Student: The target is the xRRM domain of the mouse Lupus La protein homolog: EGKMGCLLKFSGDLDDQTCREDLHFLFSNHGEIKWVDFARGAKEGIILFKEKAKEALEKARNANNGNLLLRNKKVTWKVLEGHAEKEALKKITDDQQESLNKWKSKGGHAGGRFKGSHVFT

The starting minibinder, our first baseline, is: SIEEAVYRFFALRMGPADEEEIEAFIEFVKERLRDPNYEAPPDGGGYSPEVFDLRFKLFQRFLREQQ

The predicted pose of the binder on its target:
Amino acid sequence: EGKMGCLLKFSGDLDDQTCREDLHFLFSNHGEIKWVDFARGAKEGIILFKEKAKEALEKARNANNGNLLLRNKKVTWKVLEGHAEKEALKKITDDQQESLNKWKSKGGHAGGRFKGSHVFT
Amino acid sequence: SIEEAVYRFFALRMGPADEEEIEAFIEFVKERLRDPNYEAPPDGGGYSPEVFDLRFKLFQRFLREQQ
Repeated sequence: EGKMGCLLKFSGDLDDQTCREDLHFLFSNHGEIKWVDFARGAKEGIILFKEKAKEALEKARNANNGNLLLRNKKVTWKVLEGHAEKEALKKITDDQQESLNKWKSKGGHAGGRFKGSHVFT
Repeated sequence: SIEEAVYRFFALRMGPADEEEIEAFIEFVKERLRDPNYEAPPDGGGYSPEVFDLRFKLFQRFLREQQ
């Protein structure tokens, strides 16, 4: 079961050079990020925080005079709830497992083993 | 190995990444370990040197958490 209230969706007319590292930097002193579901060039993404996303967002806004910009662009921030939250957690978990499976197929460690269904915990 | 650590880093912390991005960062890590002043080439894997420096800090933090 996923951790409730830890997902923050962001969207906007983002700079094309925006990358997941920008999100890590933006929140570095406000909340620990566990994963950023974002591909460069996209106009939206989702951040998984270790703790409550609302707290991280409030801290980041306070440190930036209430206006939190991403590469100098305005961003809509929304803490996910309900079914949208559950679906996003499932996708993130599945993507992490898929990424680990891909590493395994490239000839990982001798004796290393990956199962597609359990790595997300 | 450095390769294993970087693959785990992207898979468990950073997010979706293609092979070119991962390979570029593997090379950056190897060079930075040899020369602390090594700078990523411009547009390395489609990313700026500043992004590589930030990513390296995040990678080092990730490694500490894996102990």

Where does it sit?

Tutor: Against target helices, strands and loops that mix charged residues, such as Arg20 and Glu21, with hydrophobic ones, such as Trp35, Leu100 and Trp103. All structures and binding outcomes here are computed, not measured.

Student: In the first trial, is binding gained or reduced with alanine in place of Val51, which rests against target Cys19 and Glu21 from the binder's third helix?

Tutor: Reduced, in the prediction. Alanine only grazes Glu21, so it is probably too small to fill valine's space.

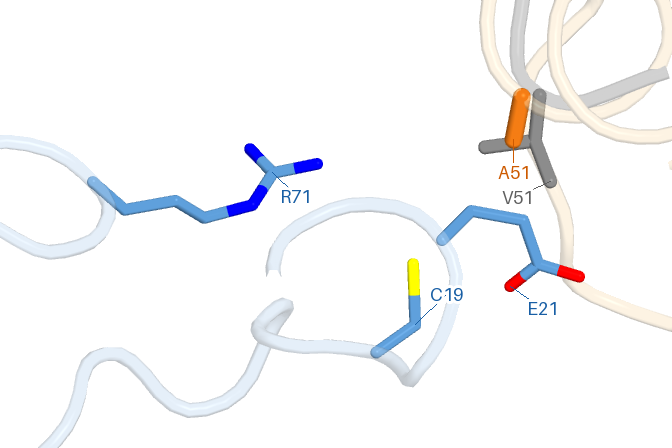
Alanine (orange) in place of Val51 (gray), with target Cys19, Glu21 and Arg71 (blue). Dashes in these pictures mark polar contacts in a single prediction; only those that persist from model to model count as bonds in the text.

Student: Next come glutamate in place of Arg13, arginine in place of Gln60 and tryptophan in place of Phe62. Only Arg13, in the first helix, has a steady target partner, His24. Is this likely to harm binding?

Tutor: Yes, it is predicted to be very harmful. No reliable bound arrangement emerges, and no single substitution can be blamed.

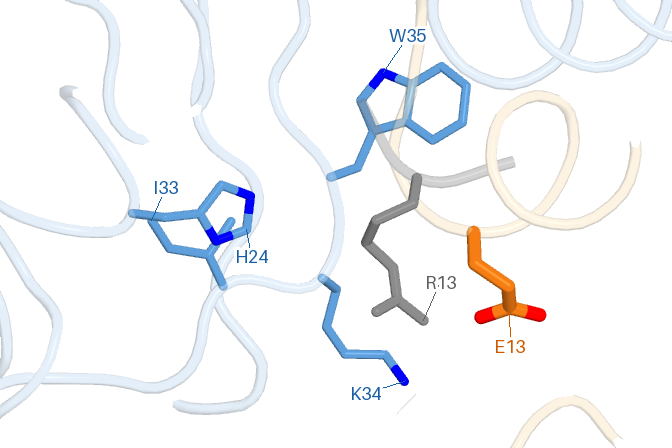
Glutamate in place of Arg13, with target His24, Lys34 and Trp35.

Student: Binder Phe10 touches target Arg20, Met14 touches Arg20, Glu21 and His24, and Arg55 forms a salt bridge with Glu21. Are glutamine, phenylalanine and asparagine in their respective places bad news?

Tutor: Yes, predicted binding suffers badly. The binder's placement becomes uncertain, perhaps because three contacts around one charged patch change together.

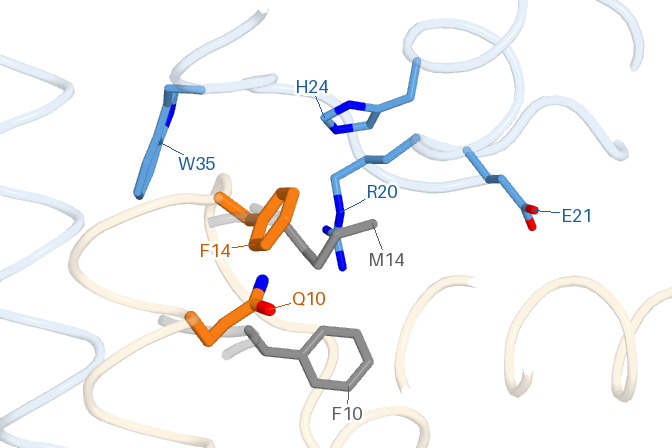
Phenylalanine in place of Met14 and glutamine in place of Phe10, with target Arg20, Glu21 and His24.

Student: How is recognition affected by leucine in place of Arg13, tyrosine in place of Pro16 and lysine in place of Val51? Pro16, in a loop, lies against target Trp35 and hydrogen-bonds to Arg20 through its backbone.

Tutor: Modelled recognition suffers. Leu13 gains a backbone hydrogen bond to target Trp35, Tyr16 bonds to Lys102, and Lys51 pairs with Asp22. Lost packing on target Arg20 and Leu100, or repulsion between Lys51 and target Arg71, may outweigh those gains.

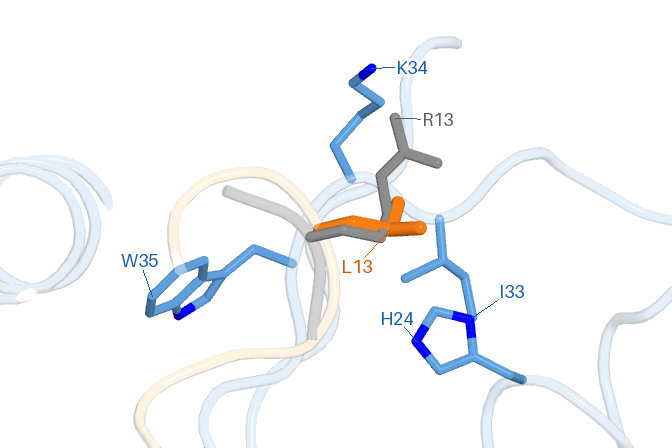
Leucine in place of Arg13, with target His24, Lys34 and Trp35.

Student: Binder Ala11 nestles against target Ser99 and Leu100. Would asparagine there, with tyrosine in place of Pro16 and arginine in place of Val51, strengthen the grip?

Tutor: No, the predicted grip weakens, with no dependable structure to inspect. Three small nonpolar side chains become larger and more polar, which may disrupt their fit.

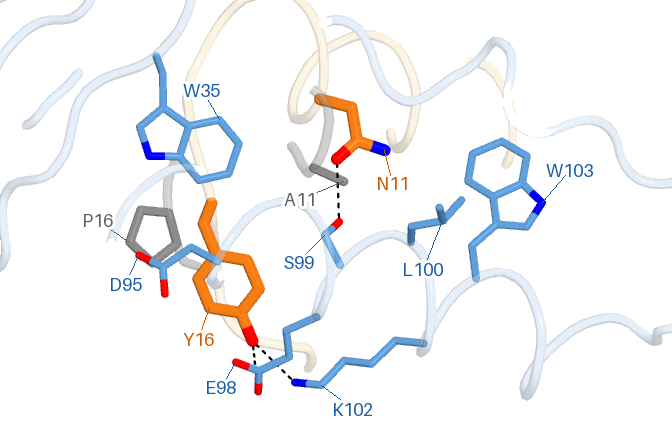
Tyrosine in place of Pro16 and asparagine in place of Ala11, with target Trp35, Ser99 and Leu100.

Student: What is your verdict on lysine in place of Arg55, the third-helix partner of target Glu21: help, hindrance or neither?

Tutor: A hindrance, as modelled. The salt bridge survives, so positive charge alone seems insufficient. Binder Glu19 loses its pairing with target Lys106, suggesting that arginine's broad, longer-reaching tip helps position the binder.

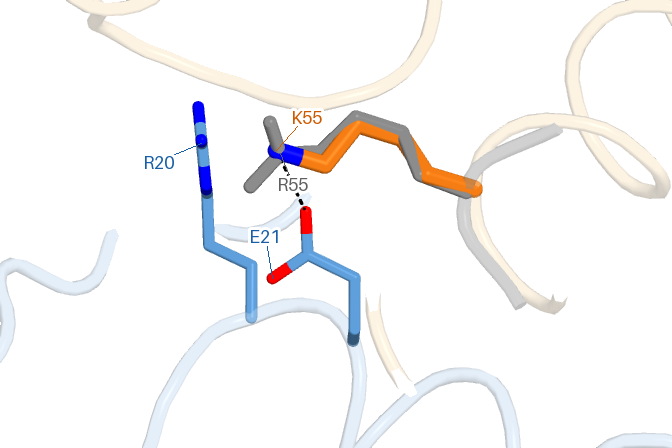
Lysine in place of Arg55, with target Arg20 and Glu21.

Student: Is binding gained or reduced with tyrosine in place of that same Arg55?

Tutor: Greatly reduced, by prediction, and the binder cannot be placed with confidence. A neutral ring cannot form the salt bridge, which probably contributes.

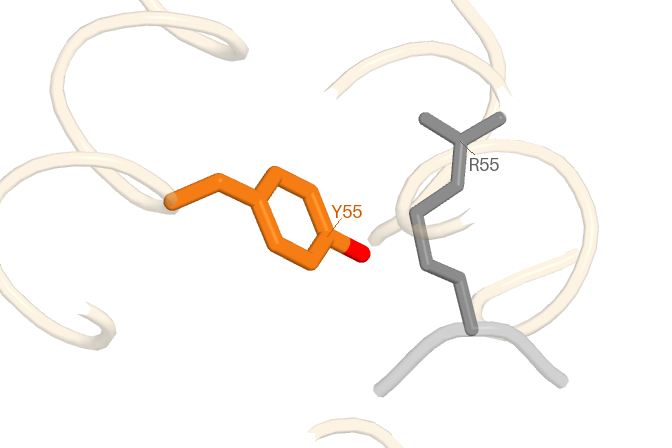
Tyrosine in place of Arg55, with the old binder overlaid on the new pose and no target residue near enough to draw.

Student: Is glutamate in place of Pro16, the neighbour of target Trp35, likely to be harmful?

Tutor: No, it is expected to be about neutral, so proline stays. Glutamate gives up the Trp35 packing and approaches the like-charged target Asp95, but keeps the backbone bond to Arg20. New contacts elsewhere may compensate.

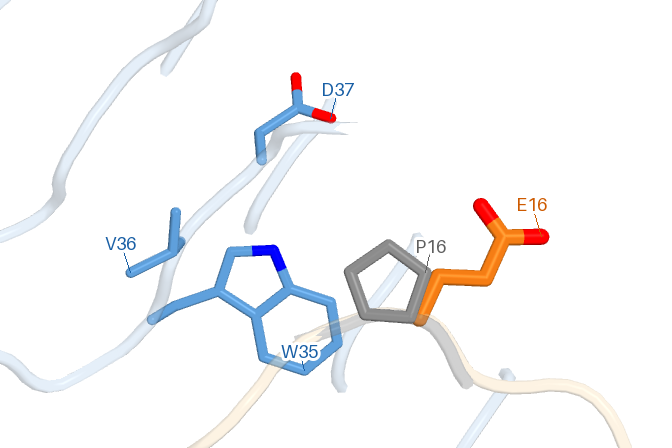
Glutamate in place of Pro16, with target Trp35, Val36 and Asp37.

Student: Frankly, is aspartate in place of Arg13, which leans on target His24, bad news?

Tutor: No, good news: predicted binding rises, and this becomes the baseline. Asp13 forms a salt bridge with target Lys34, and binder Arg61 gains one with target Glu32. A negative charge plausibly suits Lys34 better than a positive one. The earlier glutamate came with two other substitutions, so we cannot tell whether length matters too.

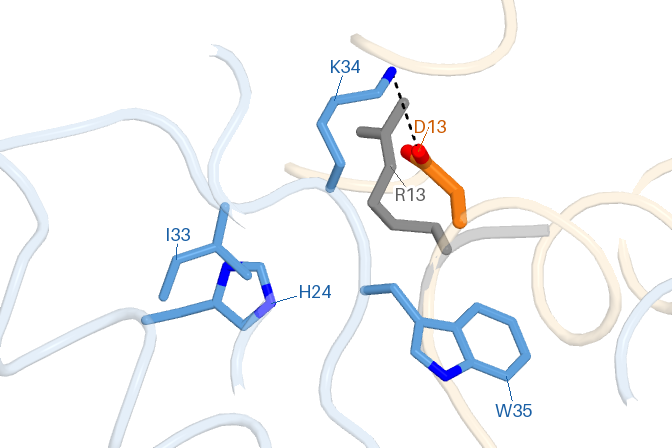
Aspartate in place of Arg13, with target His24, Lys34 and Trp35.

Student: Help me understand how phenylalanine in place of Glu4, which meets target Trp103 from the first helix, affects recognition.

Tutor: Computed recognition improves, and Phe4 joins the baseline. The ring only brushes target Lys106 and Gly107, while binder Arg8 now reaches Leu100. These contacts do not clearly explain the gain.

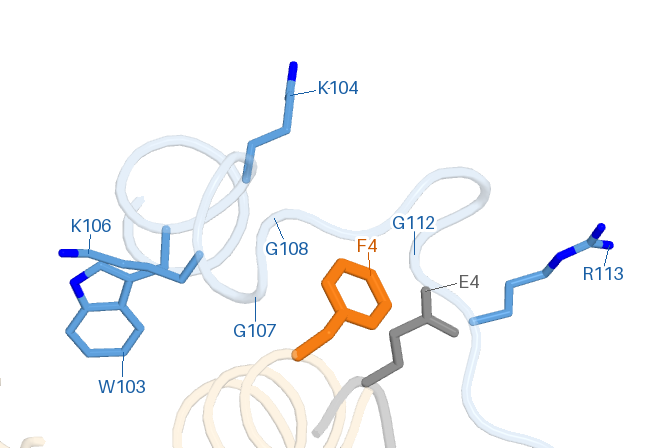
Phenylalanine in place of Glu4, with target Trp103, Lys106 and Gly107.

Student: Would isoleucine in place of Gly15, a loop residue skimming target Arg20, Trp35 and Val36, strengthen the grip?

Tutor: No, the modelled grip weakens sharply. Isoleucine presses against Arg20 and Val36, but Asp13 loses its salt bridge. The loop may need glycine's small size or backbone freedom.

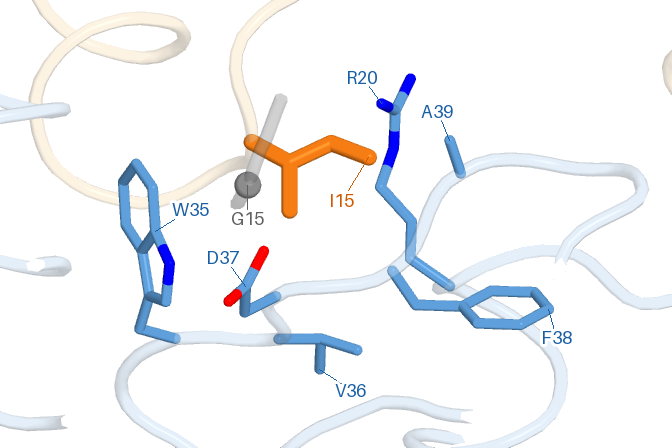
Isoleucine in place of Gly15, with target Arg20, Trp35 and Val36.

Student: Is glutamine in place of Phe10, on its own, a help, a hindrance or neither? In this baseline the ring makes only light contact with target Arg20 and Trp35.

Tutor: A large hindrance in the prediction. Glutamine makes the same light contacts, so those don't explain it. Phenylalanine might support the binder's own packing, including neighbouring Met14, which loses its hold on target Arg20.

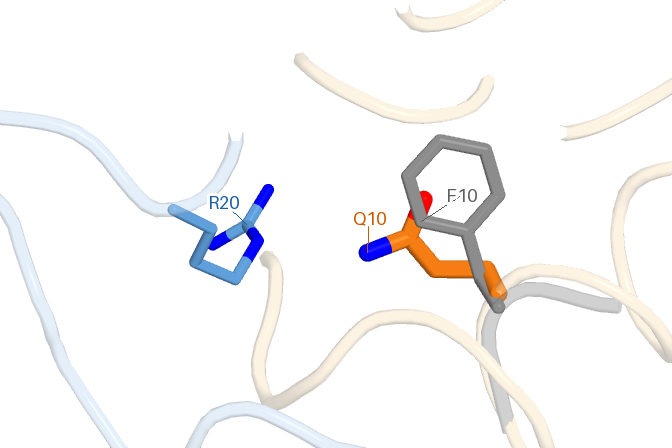
Glutamine in place of Phe10, with target Arg20.

Student: Is binding gained or reduced with isoleucine in place of Phe4, methionine in place of Ile22 and tyrosine in place of Gln60? Phe4 brushes target Lys106 and Gly107, Ile22 in the second helix meets Trp103, and Gln60 has no lasting partner.

Tutor: Predicted binding is greatly reduced. Met22 still meets Trp103, and the other two make no consistent contact. The binder shifts, separating Asp13 from target Lys34 and Ala11 from Ser99. That may explain the loss, though its cause isn't isolated.

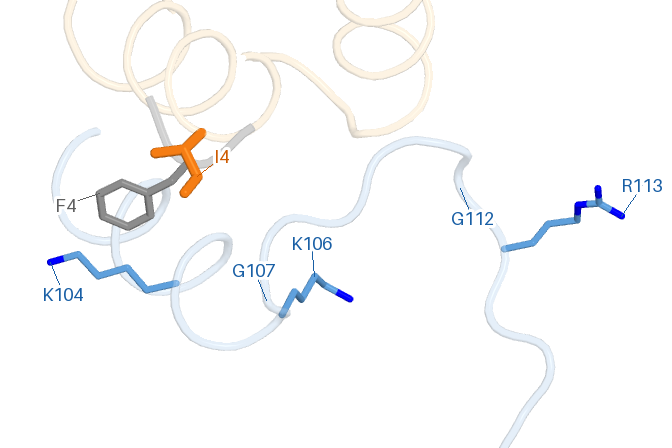
Isoleucine in place of Phe4, with target Lys106, Gly107 and Arg113.

Student: Is isoleucine in place of Leu54 likely to do harm? That third-helix leucine sits against target Glu21, His24 and Phe25.

Tutor: No, it is predicted to be roughly neutral, and leucine stays. Isoleucine loses His24 but keeps the other two, so a similar hydrophobic side chain apparently serves.

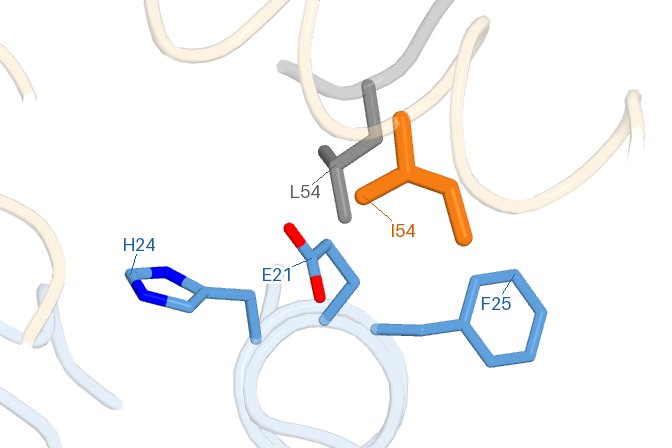
Isoleucine in place of Leu54, with target Glu21, His24 and Phe25.

Student: Are glutamate in place of Phe4, glutamate in place of Arg8 and glutamine in place of Met14 bad news? Phe4 grazes target Lys106 and Gly107, Arg8 touches Leu100, and Met14 touches Arg20 and Glu21 while bonding backbone to backbone with Val36.

Tutor: No, good news: computed binding rises, and all three are kept. Gln14 retains the Arg20 contact and the Val36 bond, while Glu4 and Glu8 only skim target His118 and Leu100, respectively. Glutamine may suit its charged surroundings, and added negative charge may complement the target's basic residues, but their contributions cannot be separated.

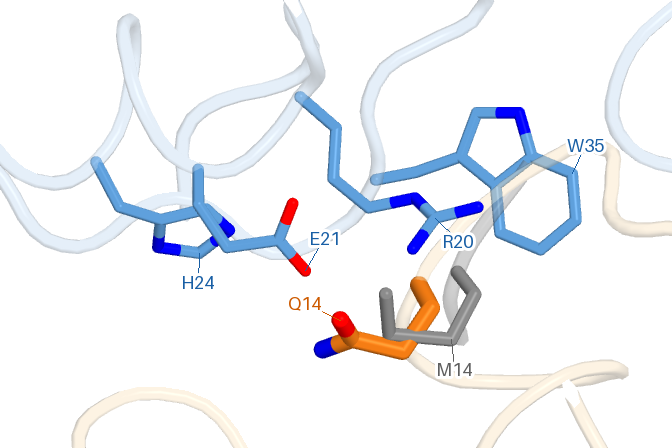
Glutamine in place of Met14, with target Arg20, Glu21 and His24.

Student: Which design is best overall?

Tutor: That one, with a confidently modelled interface and far better predicted binding than the start. It carries Glu8, Asp13 and Gln14, with position 4 back to glutamate: SIEEAVYEFFALDQGPADEEEIEAFIEFVKERLRDPNYEAPPDGGGYSPEVFDLRFKLFQRFLREQQ

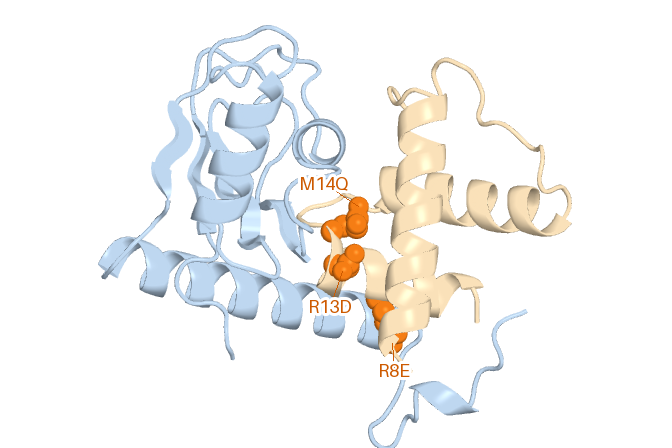
The final complex, with the target pale blue, the binder pale orange and side chains that differ from the start as orange spheres.

Student: So what does this target want from a binder?

Tutor: In the first helix, the predictions favor aspartate at 13, facing target Lys34, and phenylalanine over glutamine at 10. Polar glutamine fits at 14, at least alongside Glu4 and Glu8. Hydrophobic packing comes from binder Ala11 and Leu12 on target Leu100, and from Tyr7 and second-helix Ile22 on Trp103, though none is tested alone.

In the loop, they favor glycine at 15, while 16 accepts proline or glutamate, both bonding to target Arg20 through the backbone. In the third helix, they favor valine at 51, leucine or isoleucine at 54 and arginine at 55, all gathered around target Glu21.

They argue against bulk at 15, shrinking Val51 and replacing Arg55, even with lysine. They also caution against chasing extra contacts that cost established ones, such as the salt bridge between binder Asp13 and target Lys34.